Variants of a minibinder against a thiamine-binding protein domain

The target is a thiamine-binding protein domain-containing protein from Marinilabiliaceae.

Target sequence: MDFLNKNKVNVAVQVLPVSKSKESYDLVDRAIEAIEKSGVKYVVTPFETVMEGQYDDLMKVVKEVQDVCYDSGAEKLMCYVKIQSVAHVDVTIDDKIAKYSE

Starting binder, the first template: GSLEKLSAEQAAFLFAMGPEEQLADAIQKLRATLSFLENDEDADKMEGLMEEHREAIAELEEALENGEDVDVEEVIERVLSLQRKFVKAMQ

Predicted complex (target, then binder):
Amino acid sequence: MDFLNKNKVNVAVQVLPVSKSKESYDLVDRAIEAIEKSGVKYVVTPFETVMEGQYDDLMKVVKEVQDVCYDSGAEKLMCYVKIQSVAHVDVTIDDKIAKYSE
Amino acid sequence: GSLEKLSAEQAAFLFAMGPEEQLADAIQKLRATLSFLENDEDADKMEGLMEEHREAIAELEEALENGEDVDVEEVIERVLSLQRKFVKAMQ
């Protein structure tokens, strides 16, 4: 039950917003700004933004990035969400980056 | 190590920890946009784009099945290109 909120998780989110009036990259920029304003730890990658924190906090941000896309003019949206969690262990962005360091 | 020390390949697949997982992730992304196209009311008008997705998926699935080394940067660009086409088609 509480495994998902007991330790830090990573959530990757990618939005592919569709608008007749706005460029997709402008809407994606609004989504990334929402992630930044949320205060969660994050990194932007070529496909997605990877976030780190408590599950409930991150899933609120996932909803907020979608809300922002629609509020900014999106009419359709594809949203990919990936979640990494490990029982009793924090999943962190720093560990992933450290794995690629020599 | 910060993100700027990573290759484009490493950054793009931060969740996928090995080459097999990287290909599986790319295939999943393409299958999701393909499914969206196939279920759209105007699917008949987007047959060419759906075929491009199917061809990309088939090539990546063959590479994964055979354990082939792939140029990951080319895979990233192909997926991004099809995502851009998907967005334009859905306008």

Nothing here is measured in a lab: every structure and every effect is a computer prediction.

1. What happens when the binder takes Asp40→Ile and Gln83→Ser together? The variant ranks far worse. In the template, loop residue Asp40 only grazes target Lys76, while Gln83, in helix 4, hydrogen-bonds to target Gln14 and rests against target Leu16. Serine may be too short for that bond, but the variant cannot be placed reliably, and neither change can be blamed alone.

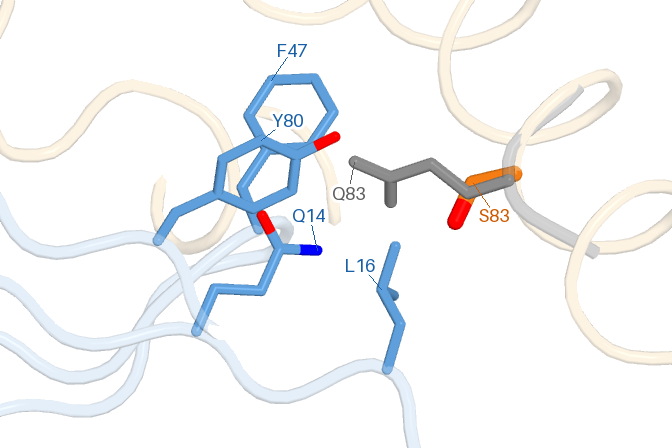
Gln83→Ser, overlaid on the template's pose, with the old side chain gray, the new one orange, and target Gln14, Leu16, Phe47 and Tyr80 blue. Only one of the repeated predictions is pictured each time, with dashes for its possible hydrogen bonds; the text counts only contacts that most of the models share.

2. How does a larger ring, Phe15→Trp, fare in the loop after helix 1? Predicted binding is unchanged, so the template stays. Both rings cover much the same patch, including target Val11, Ala12, Val50 and Ile83, which apparently accommodates extra bulk without rewarding it.

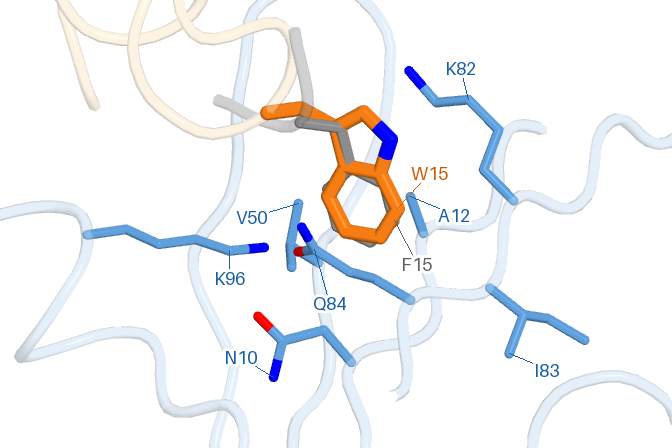
Phe15→Trp among target Asn10, Ala12, Val50, Ile83 and Gln84.

3. What about Met90→Leu, at the end of helix 4? It ranks better and becomes the template. Methionine touches target Val18 and Lys76, whereas leucine keeps only Val18. A branched, less flexible side chain may sit better against that valine, though the contacts alone do not explain the gain.

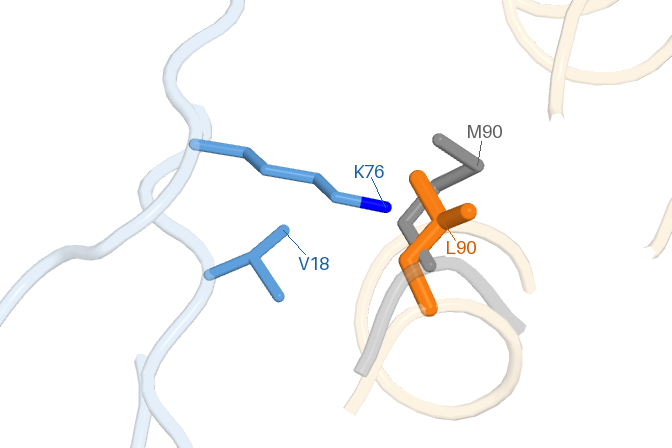
Met90→Leu beside target Val18 and Lys76.

4. Does adding a charge to the loop with Ala16→Asp matter? The variant ranks about the same and is set aside. Alanine has no steady partner, while aspartate hydrogen-bonds to target Gln84. One bond may only just repay the cost of drawing a carboxylate away from water.

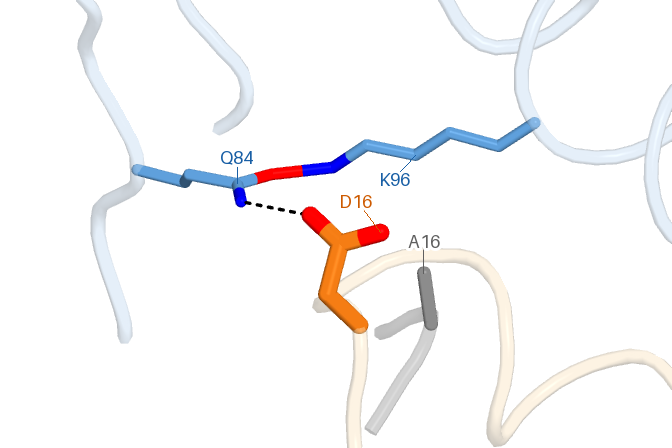
Ala16→Asp near target Gln84 and Lys96.

5. Suppose Phe15→Met is paired with Asp44→Glu: what follows? Predicted binding is unchanged, and neither is kept. Position 15 leaves its broad patch for target Tyr100 as the pose shifts, and binder Phe13 meets target Val50, perhaps compensating. Position 44, in helix 3, has no lasting target contact with either side chain.

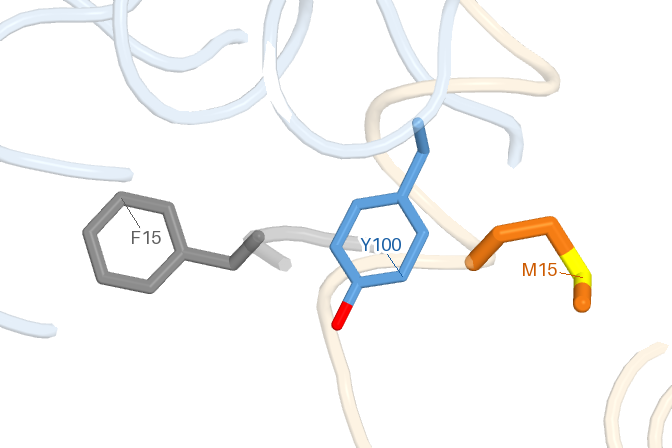
Phe15→Met by target Tyr100, with the old binder overlaid on the new pose.

6. And what of a polar replacement, Phe15→Gln, along with Asp40→Glu? The predicted effect is neutral, leaving the template in place. Again the pose shifts, position 15 moves to target Tyr100, and binder Gln10 hydrogen-bonds to the backbone of target Val44. Either acid at position 40 forms a salt bridge with target Lys76. The binder's first segment seems to have more than one workable arrangement.

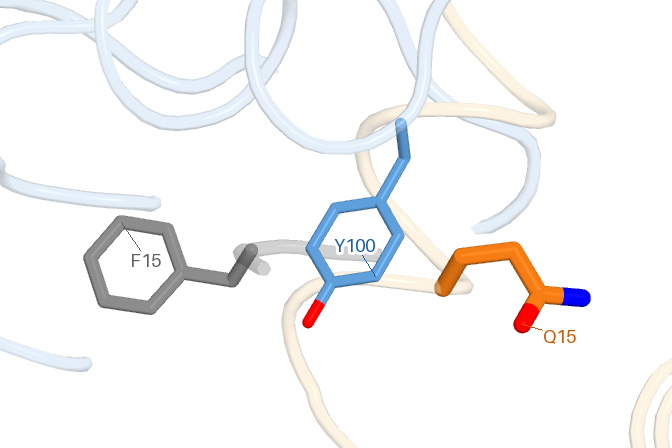
Phe15→Gln by target Tyr100, with the old binder overlaid on the new pose.

7. What does Phe36→Trp do in helix 2? It is predicted to strengthen binding and joins the template. Phenylalanine lies against target Lys76 and Met78, and tryptophan also reaches target Leu77. Binder Leu90 gains a backbone hydrogen bond to target Lys76, although binder Asp40 loses its salt bridge there. The broader ring plausibly seats the binder better along this strand.

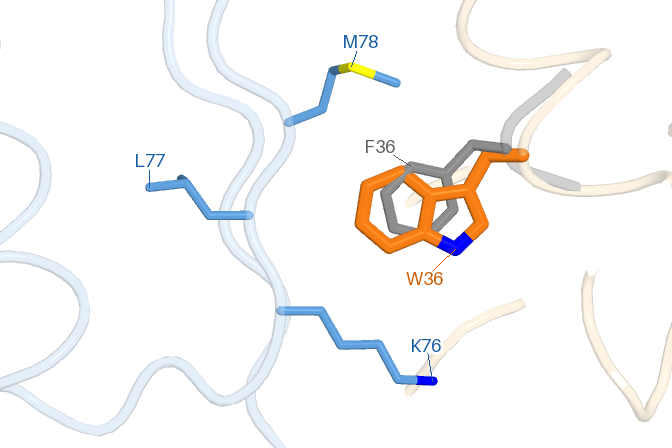
Phe36→Trp against target Lys76, Leu77 and Met78.

8. How do Ala32→Gln and Trp36→Glu, a helical turn apart, fare together? Predicted binding is greatly reduced. Glu36 forms a salt bridge with target Lys76 but loses target Leu77, while Gln32 keeps target Tyr80 and loses target Met78. The changes are not separated, but a new charge pair seems a poor trade for nonpolar packing.

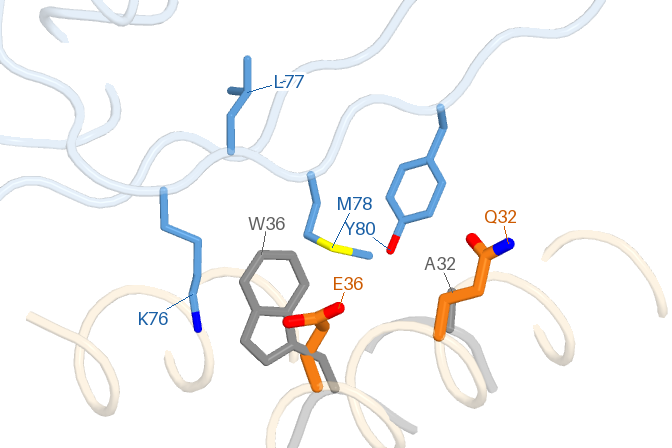
Trp36→Glu and Ala32→Gln with target Lys76, Leu77, Met78 and Tyr80.

9. What happens with Trp36→Asp on its own? The predicted effect is strongly negative. Of tryptophan's target partners, aspartate retains only Met78, and the backbone bond from binder Leu90 to target Lys76 disappears. A short, charged side chain probably cannot cover this largely nonpolar surface.

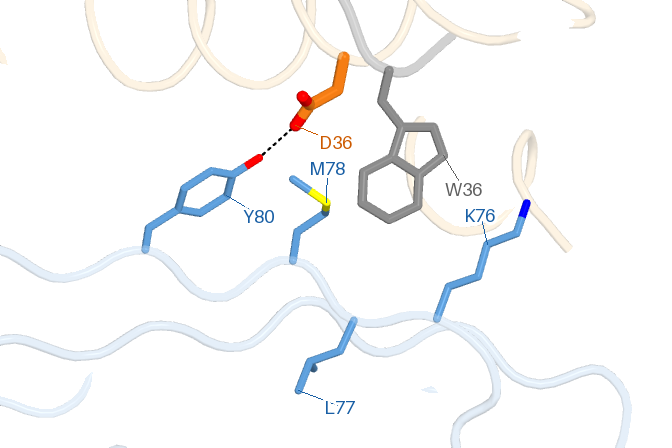
Trp36→Asp with target Lys76, Leu77, Met78 and Tyr80.

10. Where does a different ring, Trp36→His, land? It ranks worse. Histidine also touches only target Met78, and although binder Asp40 regains its salt bridge to target Lys76, binder Leu90 loses its backbone bond. The smaller, more polar ring seems to supply only part of what tryptophan offers.

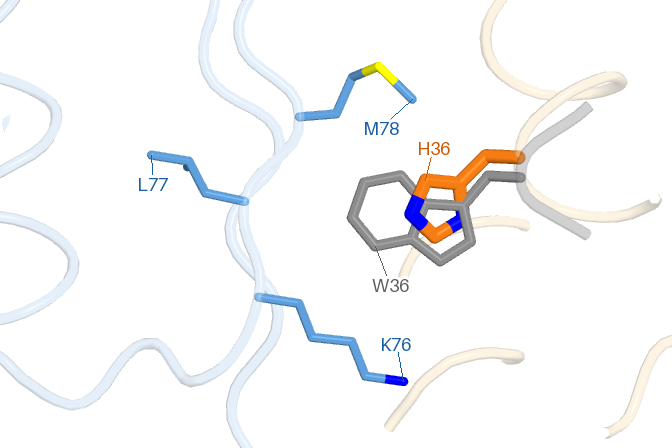
Trp36→His beside target Lys76, Leu77 and Met78.

11. What if Gln10→Glu, in helix 1, accompanies Trp36→Phe? The variant is predicted to bind more weakly, so Trp36 stays. Position 10 leans on target Tyr100 either way, while phenylalanine gives up target Leu77. Since round 7 tests the same two rings in isolation, position 36 is the likelier cause.

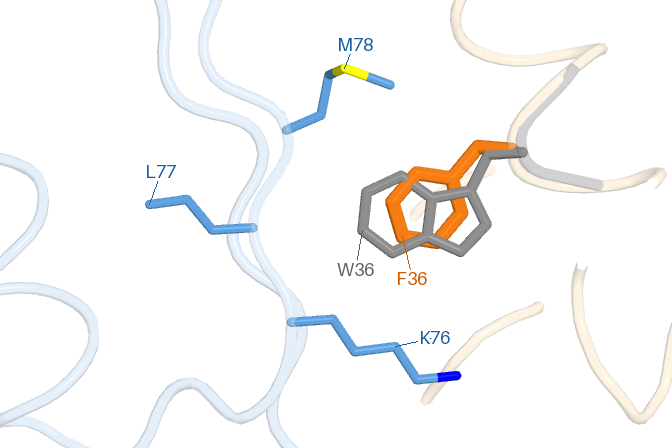
Trp36→Phe beside target Lys76, Leu77 and Met78.

12. Do Phe13→Trp and Leu14→Tyr, where helix 1 meets the loop, make a difference? Predicted binding is unchanged, and neither carries forward. The pose shifts: position 13 moves from target Tyr100 to Lys96, and position 14 from target Val50 and Lys96 to Phe47. The new contacts appear to be worth about as much as the old.

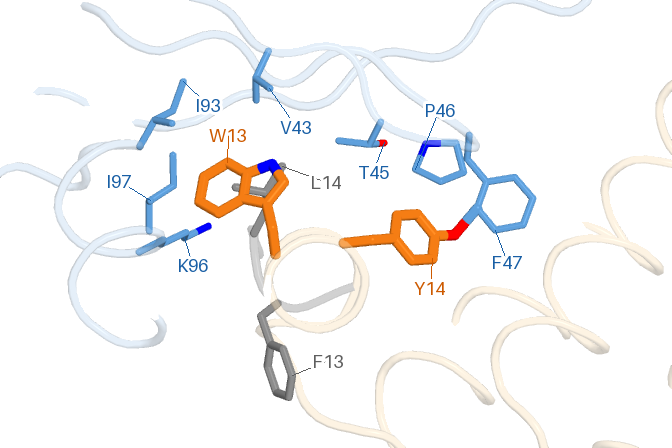
Phe13→Trp and Leu14→Tyr among target Pro46, Phe47, Ile93 and Lys96.

13. What comes of combining Ala16→Asp with Thr33→Glu in helix 2? Predicted binding is improved, and both enter the template. The old side chains only brush the target. Glu33 now lies against target Leu16 and Tyr80 and hydrogen-bonds to that tyrosine, while Asp16 bonds to target Gln84 and forms salt bridges with target Lys96 and Lys99. Round 4 might point to Glu33 as the cause, but Asp16 lacks those bridges there, so the credit stays with the pair.

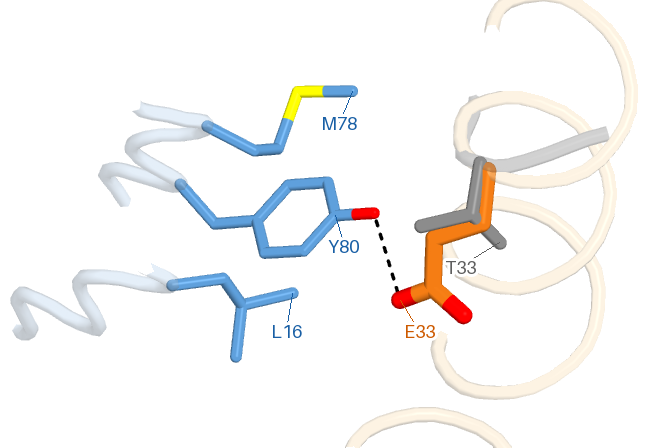
Thr33→Glu with target Leu16, Met78 and Tyr80.

14. How does this template respond to Leu14→Met with Gln83→Ser? The pair is predicted to weaken binding. Methionine keeps leucine's target partners, Val50, Ile93 and Lys96, though binder Asp16 loses its bridge to that lysine. Serine still touches target Leu16 but drops the hydrogen bond to target Gln14. With round 1, this casts suspicion on Ser83 without isolating it.

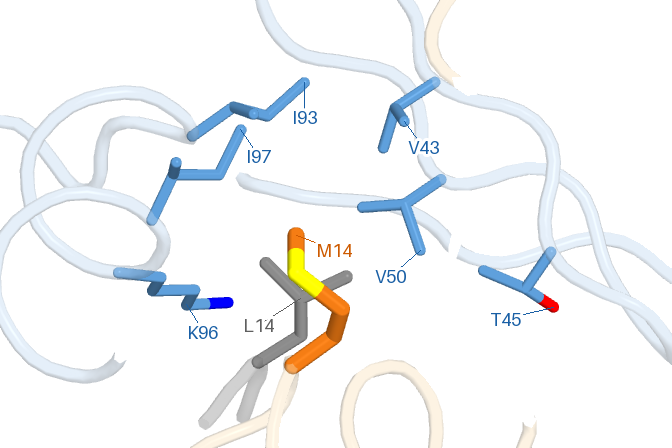
Leu14→Met among target Val50, Ile93, Lys96 and Ile97.

15. What is the effect of Val87→Ala in helix 4? The predicted effect is negative. Valine nestles against target Leu16, Val18 and Ser24, whereas alanine only skims target Pro17, Val18 and Ser24. Removing two methyl groups likely leaves this patch underfilled.

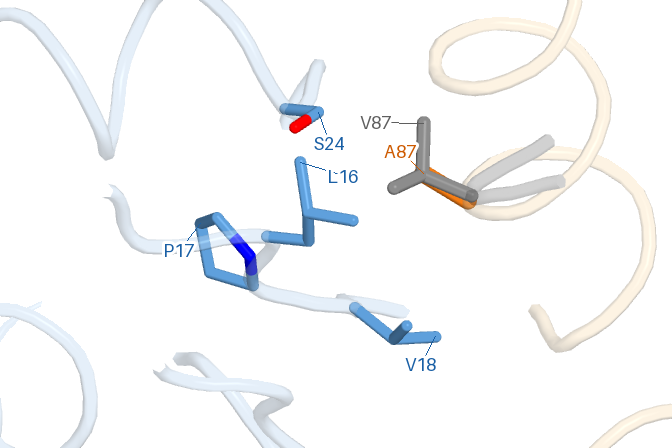
Val87→Ala with target Leu16, Pro17, Val18 and Ser24.

16. And Leu80→Phe, earlier in the same helix? It ranks worse. Leucine contacts both Pro46 and Phe47 of a target loop, but the new ring contacts only Phe47. A flat, rigid side chain may follow this loop's contour less well, despite its greater size.

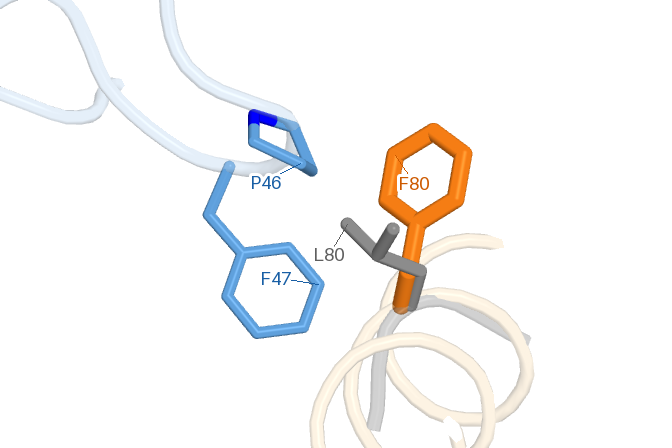
Leu80→Phe against target Pro46 and Phe47.

17. What does a positive charge, Leu14→Arg, do in the binder's loop? The variant ranks about the same and is not kept. Arginine leaves target Val50, Ile93 and Lys96 for Tyr100 as the pose shifts. Binder Asp16 gains a salt bridge with target Lys82 but also nears the like-charged target Glu48, so gains and losses may cancel.

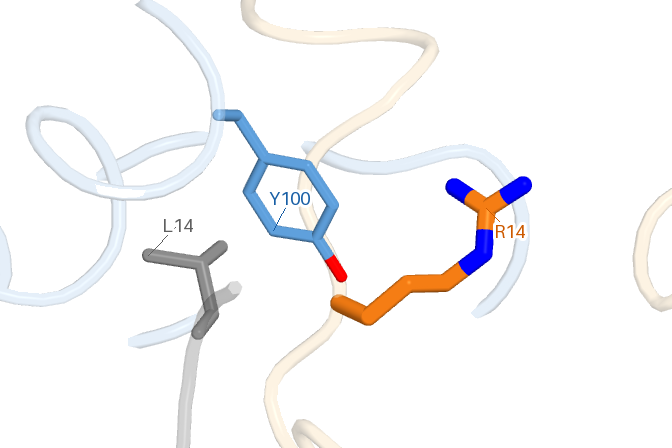
Leu14→Arg by target Tyr100, with the old binder overlaid on the new pose.

The best design overall is the template from round 13, which carries Ala16→Asp, Thr33→Glu, Phe36→Trp and Met90→Leu. It ranks far better than the start, and its interface is predicted with confidence.

Final sequence: GSLEKLSAEQAAFLFDMGPEEQLADAIQKLRAELSWLENDEDADKMEGLMEEHREAIAELEEALENGEDVDVEEVIERVLSLQRKFVKALQ

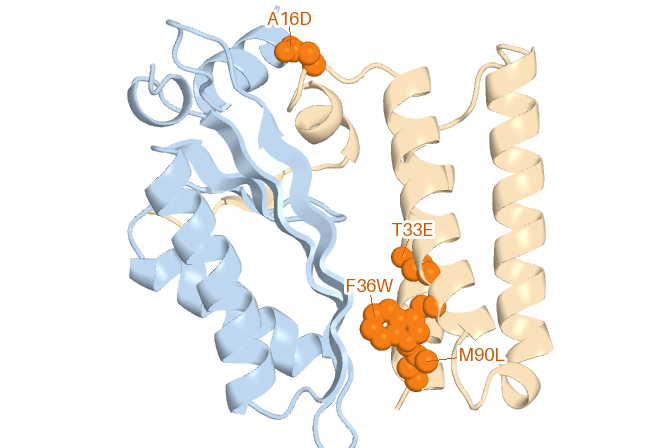
The whole final complex, with the target pale blue, the binder pale orange, and side chains that differ from the start as orange spheres.

So what does this target want from a binder? On helix 2, the predictions favor a broad aromatic at position 36, with tryptophan covering target Lys76, Leu77 and Met78. On helix 4, they favor branched aliphatic side chains: Leu80 against target Pro46 and Phe47, Val87 against target Leu16 and Val18, and Leu90 against that same valine.

Around this packing, the predictions favor polar groups that reach their partners: binder Gln83 to target Gln14 and, as a pair, binder Glu33 to target Tyr80 and binder Asp16 to target Lys96 and Lys99. Binder Asp25 and Lys29 also form modelled salt bridges with target Lys82 and Glu48, respectively, though neither is varied.

Binder positions 13 to 15 make many contacts yet tolerate several replacements, often with a shifted pose and without predicted gain. What the predictions advise against is an acid or a smaller ring at binder position 36, alanine at 87, phenylalanine at 80 and, less certainly, serine at 83.